# Substitutions in a nanobody against a bacterial YcfA family protein

A proline in a surface loop is the landmark of this site on a bacterial YcfA family protein. Beside it run strands bearing isoleucines and a lysine, and a helix ends nearby. The binder is a 119-residue nanobody, numbered sequentially along its chain rather than by an antibody scheme. All structures and binding outcomes here are computed, not measured.

Target sequence: MKLPLLTGRQVLATLSRLGFIEIHRKGSHVKMKHPDGRVIVFPFHDPVDRYTLKGALQDAGIPIADFLKEIK

Starting nanobody: QVQLQESGGGLVQSGGSLRLSCAASRNIARFLAMGWYRQAPGNQRELVASISIGGNKNYVDSVKGRFTISRDIAENTVYLQMNSLNPEDTAVYYCKGYDKGRGELLEYWGKGTQVTVSS

Computed backbone of the complex, before any changes:
Amino acid sequence: MKLPLLTGRQVLATLSRLGFIEIHRKGSHVKMKHPDGRVIVFPFHDPVDRYTLKGALQDAGIPIADFLKEIK
Amino acid sequence: QVQLQESGGGLVQSGGSLRLSCAASRNIARFLAMGWYRQAPGNQRELVASISIGGNKNYVDSVKGRFTISRDIAENTVYLQMNSLNPEDTAVYYCKGYDKGRGELLEYWGKGTQVTVSS
Repeated sequence: MKLPLLTGRQVLATLSRLGFIEIHRKGSHVKMKHPDGRVIVFPFHDPVDRYTLKGALQDAGIPIADFLKEIK
Repeated sequence: QVQLQESGGGLVQSGGSLRLSCAASRNIARFLAMGWYRQAPGNQRELVASISIGGNKNYVDSVKGRFTISRDIAENTVYLQMNSLNPEDTAVYYCKGYDKGRGELLEYWGKGTQVTVSS
């Protein structure tokens, strides 16, 4: 599955719909935590690099299909 | 400090329903999220359902279609409506709140309420 090019705001909003809570920003990176304990960090860029986003989703245990489903 | 108090637990027959309530000592509108967790004997405490400040609801697969999380900001209360209960739902249910701290989440737990589902 291939991720579309998304803005940092679109990525943030999509993860929020999946239940992730923004906890911190450091530089250009946003850290979010899910109530089940999963954590994701991604660069808040316009656009977010697709390979970087794919790696972040995989590292956080977020199925790509679940993320794609919640893109507005 | 935020205090969370659960109520509505008890003994119910399989197929029955219960509604859990979690009353907060502070305005829940400011919480980034609230959630319900459960712990059966010998198991880790697990997420059941969560609701974000924006109203997004999330459920674990085992309860989808049977449980509904909701909140009433005016009452400072979060609810868990549990329908079609089965013995596997037997656990202590905990309410949790997430508040914004300086660079971190502040987490508050209730003391738990026992839910027992008999066959």

In the starting model, the target's Pro35 is surrounded by the binder's Tyr37 and Leu47 (framework), Ser50 (CDR2) and Tyr98 (CDR3), with both tyrosines hydrogen-bonding to its backbone. The binder's Leu32, Ala33 and Tyr98 cover the target's Ile21. Further along CDR3, Leu105 rests against the target's Ile23 and Lys33, and Glu107 forms a salt bridge with that lysine. Each design is made from the best one so far, the incumbent, and compared with it.

## S50N

S50N in CDR2 gives what is likely a far poorer binder than the incumbent. The binder's Ser50 sits against the target's Pro35, and with asparagine there the complex cannot be modelled with confidence. A longer polar side chain may be hard to accommodate beside the proline ring.

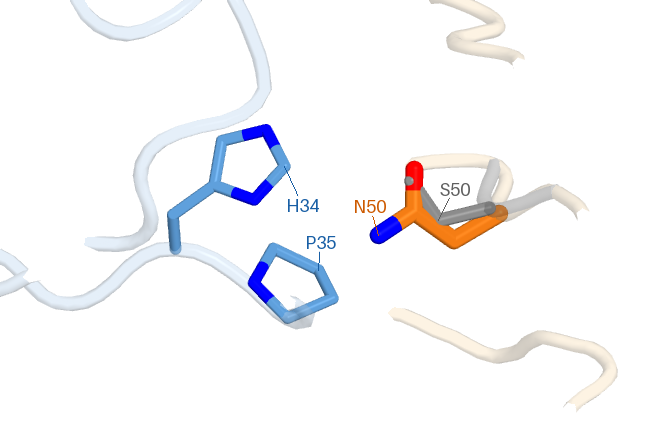
S50N laid onto the earlier pose near His34 and Pro35, with the old side chain gray, the new one orange and the target's residues blue. Here and below, any dashes link polar atoms that lie close in one sampled model; some don't hold up in repeat predictions, and the text doesn't count them.

## Y98Q

Put simply, Y98Q is predicted to make the nanobody stick much less tightly. Its Tyr98 spans the target's Ile21 and Pro35, and the variant finds no reliable placement. Glutamine can still hydrogen-bond, but it presumably cannot replace a flat ring against these nonpolar side chains.

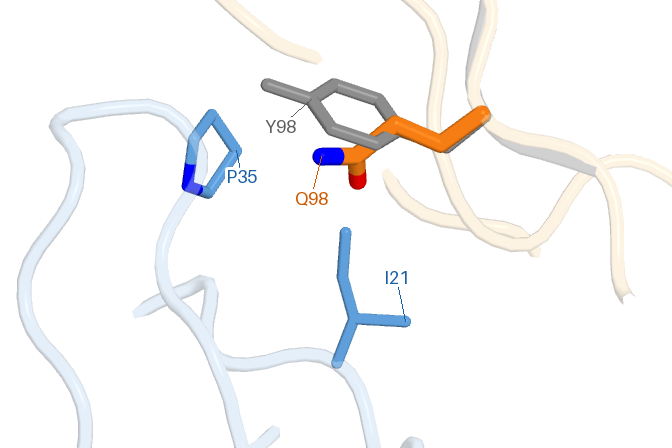
Y98Q laid onto the earlier pose, with the target's Ile21 and Pro35.

## L32T

Introduced into CDR1, L32T severely impairs predicted binding. The binder's Leu32 makes a hydrophobic contact with the target's Ile21, whereas the threonine variant has no convincing bound structure. A shorter, more polar side chain probably leaves the isoleucine poorly covered.

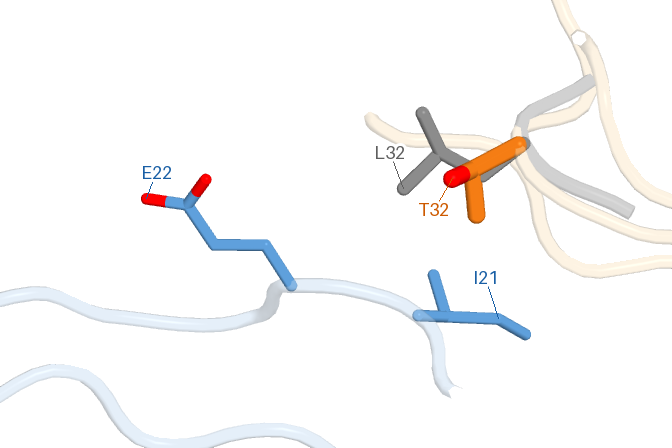
L32T laid onto the earlier pose, beside the target's Ile21 and Glu22.

## Y98T and L105P

Binding-wise, the variant with Y98T and L105P is predicted to be badly impaired, and its position on the target is uncertain. Threonine removes the ring over the target's Ile21 and Pro35. Proline replaces the leucine against Ile23 and Lys33 and also constrains the CDR3 backbone. Either change could be responsible.

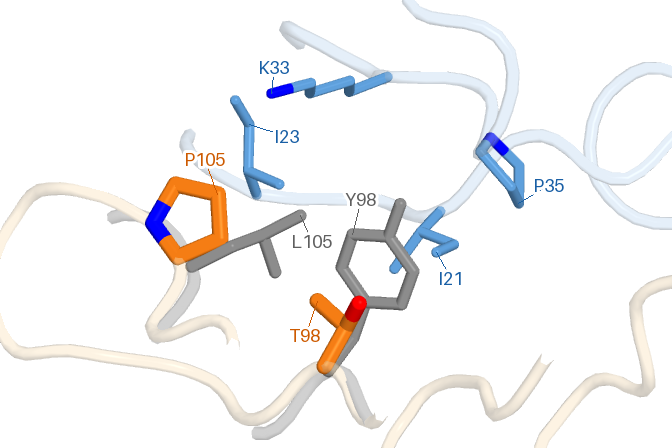
Y98T and L105P laid onto the earlier pose, with the target's Ile21, Ile23, Lys33 and Pro35.

## N58G and E104T

With N58G and E104T, binding would probably be heavily compromised. The binder's Asn58, in CDR2, only brushes the target's Arg17, Leu18 and Gly19, and Glu104, in CDR3, grazes Ile23. The variant yields no trustworthy complex, which such faint contacts do not explain.

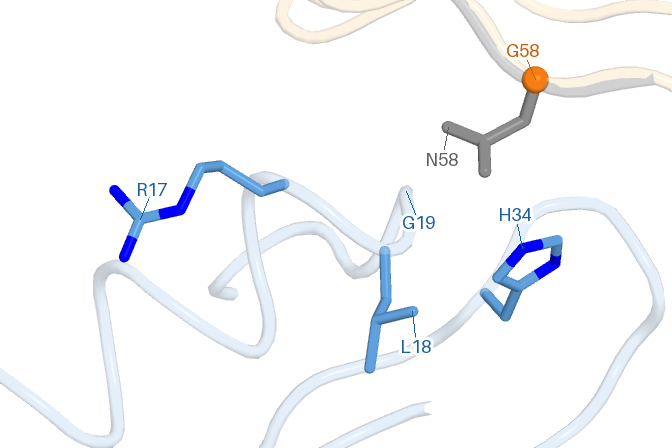
N58G laid onto the earlier pose, near the target's Arg17, Leu18, Gly19 and His34.

## G54L and N56Y

Together, G54L and N56Y in CDR2 are predicted to stabilize the complex, and this design becomes the incumbent. The binder's Asn56 hydrogen-bonds to the backbone of the target's Ser16; tyrosine instead lies against Ser16 and Arg17 at the end of the helix. Position 54 makes no lasting contact as glycine or leucine. The broader surface of the ring is a plausible source of the gain, though the pair does not isolate it.

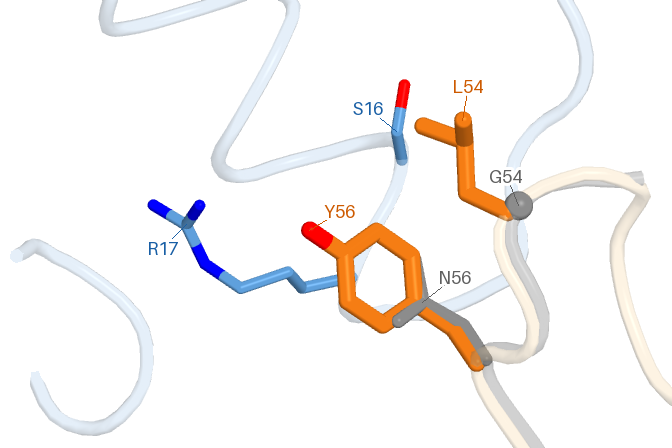
N56Y and G54L, with the target's Ser16 and Arg17.

## N58Y

N58Y likely makes a much weaker binder than the new incumbent, where Asn58 hydrogen-bonds to the backbone of the target's Arg17. Tyrosine trades that bond for contact with Leu18, Gly19 and His34. Meanwhile the binder's Tyr37 and Ser50 lose their packing against Pro35, and Leu47 loses the target's Asp36. In this background, the ring seems to ease the nanobody away from the proline loop.

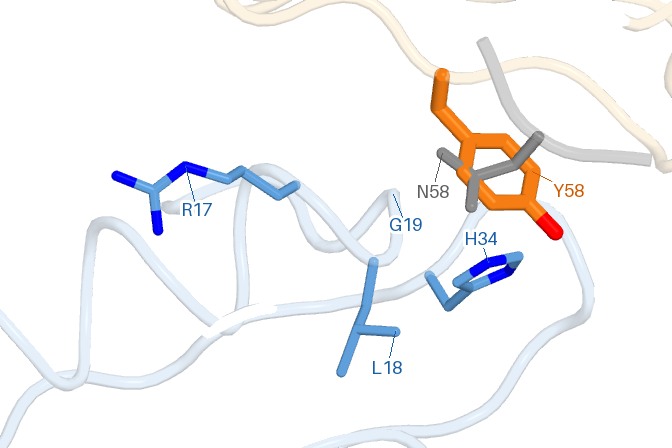
N58Y among the target's Arg17, Leu18, Gly19 and His34.

## S50A

S50A is expected to loosen the nanobody's hold greatly. Ser50 touches the target's Pro35, but the alanine variant cannot be placed reliably. Since asparagine fails too, the position may need both small size and a hydroxyl, although no hydrogen bond from this serine to the target is seen.

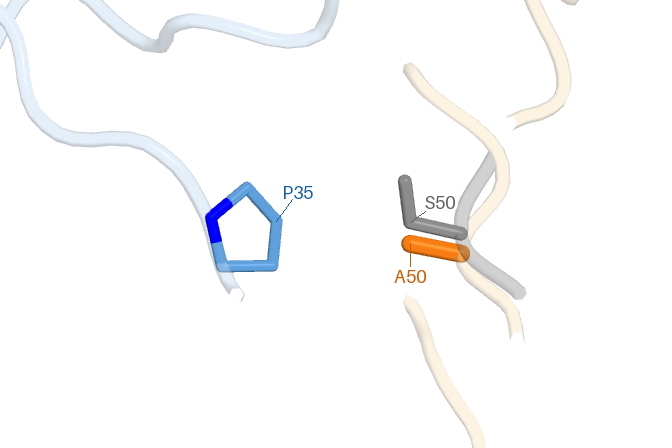
S50A beside the target's Pro35.

## N58T and Y98V

Introducing N58T and Y98V sharply impairs modelled binding and leaves no dependable complex. The substitutions remove both the amide that bonds to the target's Arg17 backbone and the ring over Ile21 and Pro35. Valine may be too small despite being hydrophobic, but the two effects cannot be separated.

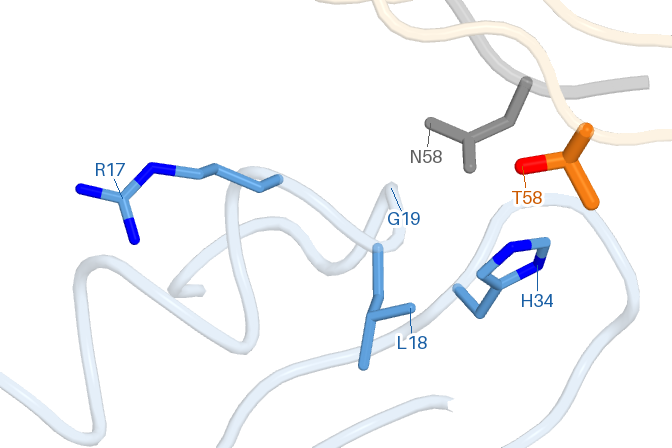
N58T, with the target's Arg17, Leu18, Gly19 and His34.

## N58Y and G103Y

For N58Y with G103Y, predicted binding is impaired. Tyr58 again exchanges the bond to the target's Arg17 for contact with Leu18, Gly19 and His34. In CDR3, position 103 only skims the target's Ile23 and His24, as either glycine or tyrosine. The loss is milder than with N58Y alone, though the second ring adds no firm contact to explain that.

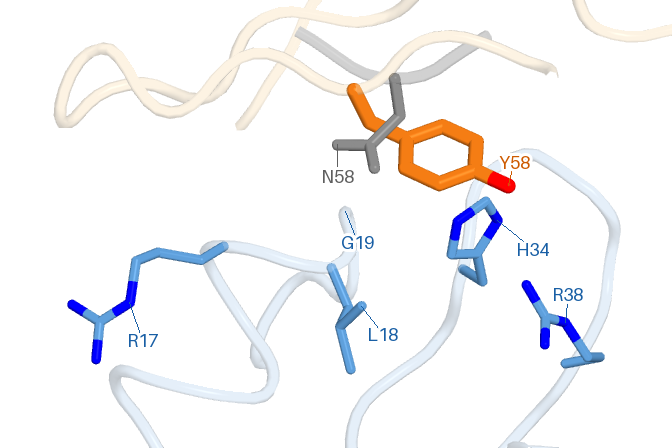
N58Y near the target's Arg17, Leu18, Gly19, His34 and Arg38.

## Y56A

If Y56A is made, binding is probably compromised. The binder's Tyr56 lies against the target's Ser16 and Arg17, which alanine scarcely reaches. Leu54 is still present, so this suggests that the ring itself contributes.

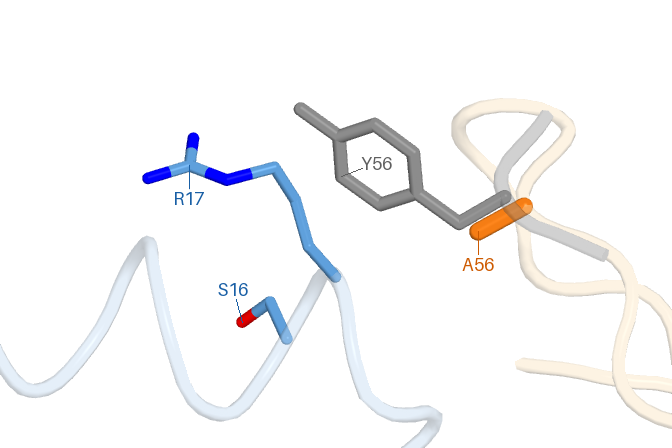
Y56A, with the target's Ser16 and Arg17.

## Y56S and N58Y

The computed outcome of Y56S with N58Y is a strongly destabilized complex, with no well-defined binding mode. The pair removes the ring from the target's Ser16 and Arg17, along with the asparagine that bonds to the Arg17 backbone. N58Y is already very costly alone here, so the serine's share is unknown.

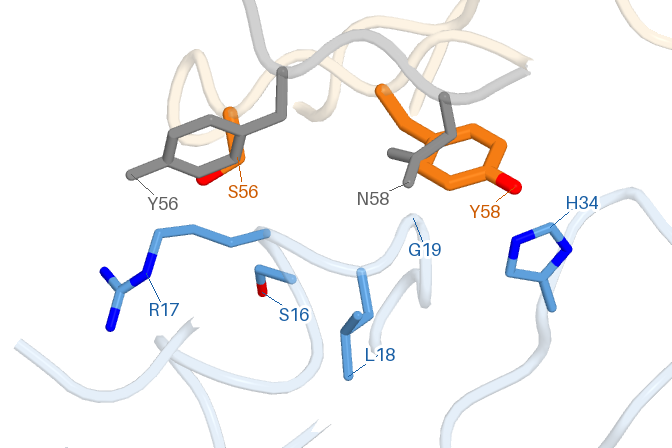
Y56S and N58Y, with the target's Ser16, Arg17, Leu18, Gly19 and His34.

## A29S

A29S in CDR1 likely leaves the binder on par with the incumbent, and it is not kept. Neither alanine nor serine makes persistent contact with the target, so the added hydroxyl presumably has nothing there to engage.

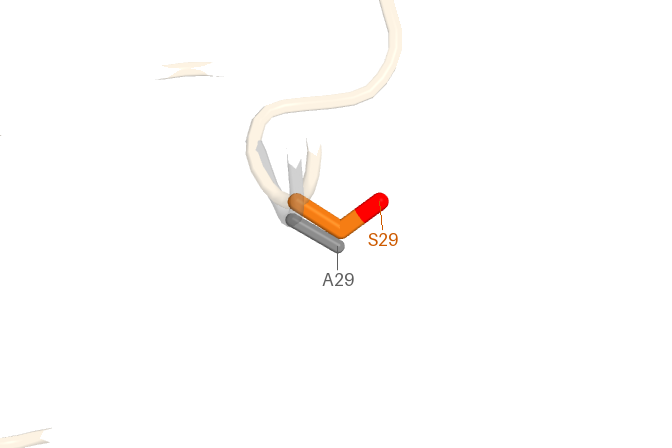
A29S, with no target residue close enough to be drawn.

## S52T

S52T in CDR2 is predicted to make the nanobody stick more tightly, and it is carried forward. Ser52 has no stable contact, whereas threonine reaches the target's Gly19 and Ile21. Its extra methyl group probably fills a small gap beside the isoleucine. The binder's Tyr37 loses its packing against Pro35, apparently an affordable cost.

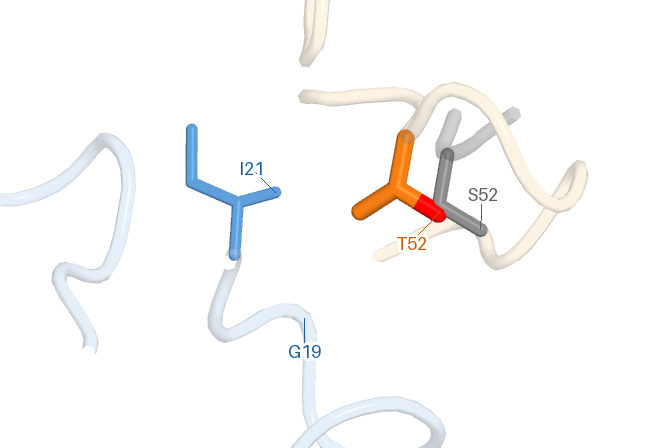
S52T beside the target's Gly19 and Ile21.

## N58Y with Thr52 in place

Introduced into this incumbent, N58Y has essentially no effect on predicted binding and is not adopted. Asn58 now hydrogen-bonds to the backbone of the target's Leu18 and Gly19, while tyrosine leans on His34. This time no contacts are lost elsewhere. Thr52 may seat CDR2 in a way that tolerates the ring, a reminder that a substitution's cost depends on its neighbors.

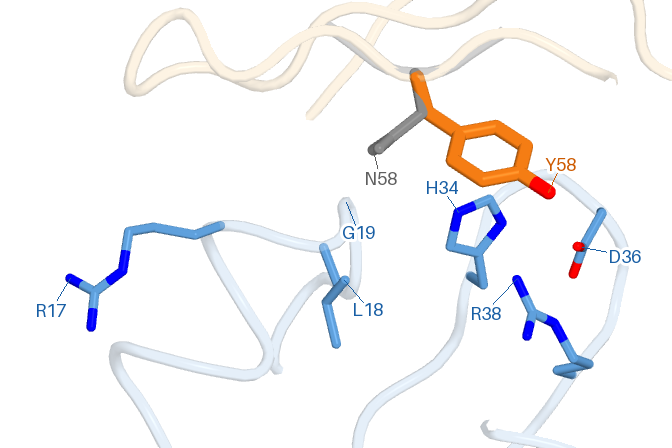
N58Y, with the target's Arg17, Leu18, Gly19, His34, Asp36 and Arg38.

## Y98A

Binding of the Y98A variant is predicted to be severely impaired. Alanine gives up both the ring across the target's Ile21 and Pro35 and the hydrogen bond to the proline's backbone, and no credible complex emerges. The tyrosine evidently remains important with the revised CDR2.

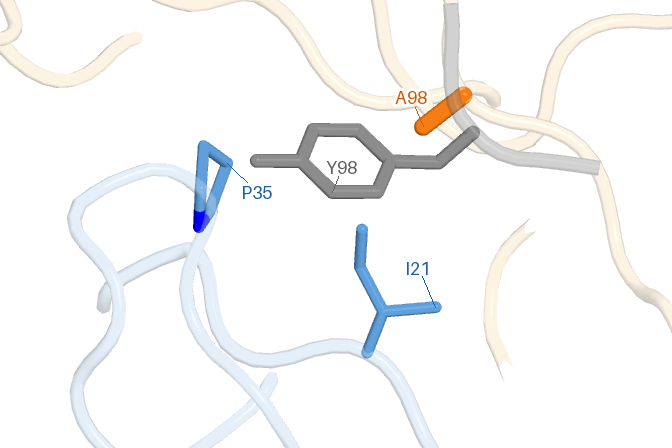
Y98A, with the target's Ile21 and Pro35.

## Y56D

With Y56D, binding would probably be weaker. Aspartate still touches the target's Arg17 but forms no salt bridge with it, and the contact with Ser16 disappears. The binder's Asn58 gains a bond to the Arg17 backbone and a contact with Leu18, yet these do not compensate. As with alanine, the ring's broad surface seems to be missed.

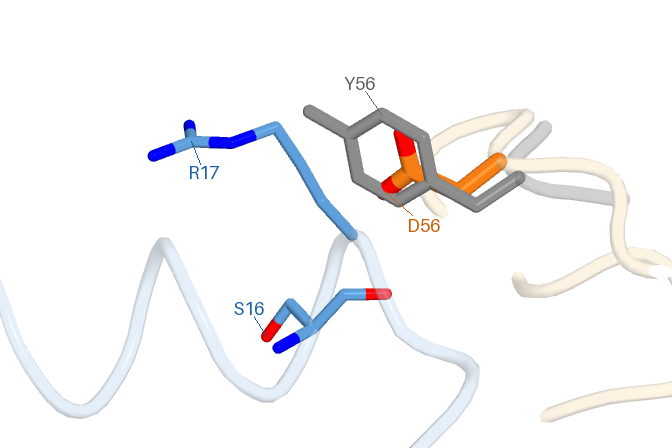
Y56D beside the target's Ser16 and Arg17.

## Y98F

Y98F is predicted to stabilize the complex and becomes the incumbent. Phenylalanine keeps the contacts with the target's Ile21 and Pro35 while losing the hydrogen bond to the proline's backbone. Set beside the variants carrying glutamine, threonine, valine or alanine, this points to the ring as the essential feature. The hydroxyl may cost more to bury than its bond repays.

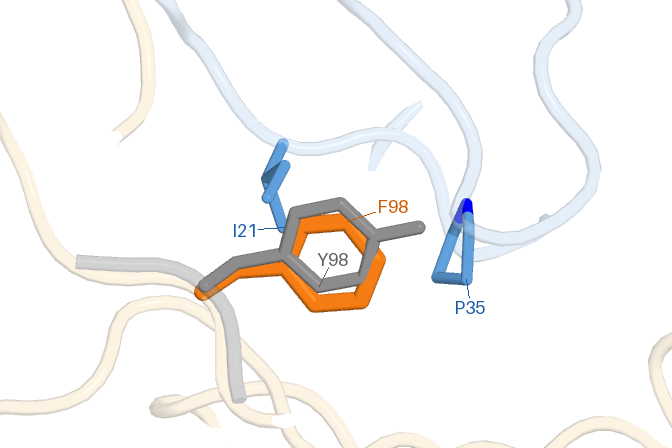
Y98F against the target's Ile21 and Pro35.

## The resulting nanobody

The best design carries S52T, G54L, N56Y and Y98F. It is predicted to bind far better than the starting nanobody, and its interface is modelled with confidence.

Final nanobody: QVQLQESGGGLVQSGGSLRLSCAASRNIARFLAMGWYRQAPGNQRELVASITILGYKNYVDSVKGRFTISRDIAENTVYLQMNSLNPEDTAVYYCKGFDKGRGELLEYWGKGTQVTVSS

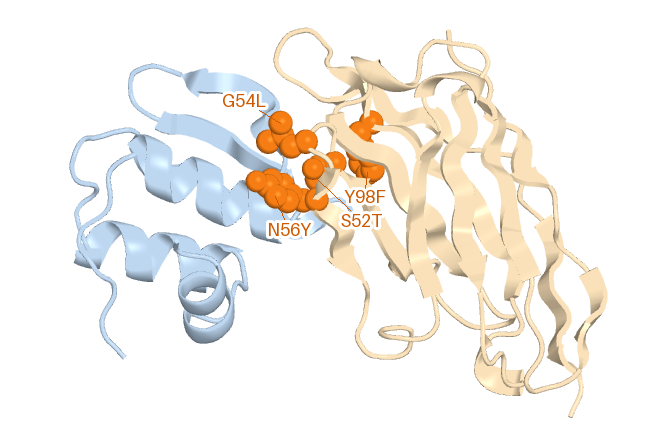
The whole final complex, with the target pale blue, the binder pale orange and the side chains that differ from the start as orange spheres.

## What this target wants from a binder

The predictions favor close, largely nonpolar cover of the target's Ile21 and Pro35. That means an aromatic ring at binder position 98, preferably phenylalanine, together with leucine at 32, serine at 50 and threonine at 52. At the end of the target's helix they favor tyrosine at 56, lying against Ser16 and Arg17. Asparagine is the safer choice at 58, where it bonds to the target's backbone; tyrosine there is at best neutral.

The final model also keeps the binder's Ala33 against Ile21, Tyr37 and Leu47 at the proline loop, Leu105 against the target's strands and Glu107 paired with Lys33. None of these is tested alone, and neither is Leu54.

The predictions argue against non-aromatic residues at 98, a shorter polar residue at 32, alanine or asparagine at 50, and small or acidic residues at 56. Across this site, they tend to reward a well-fitted surface more than an individual hydrogen bond.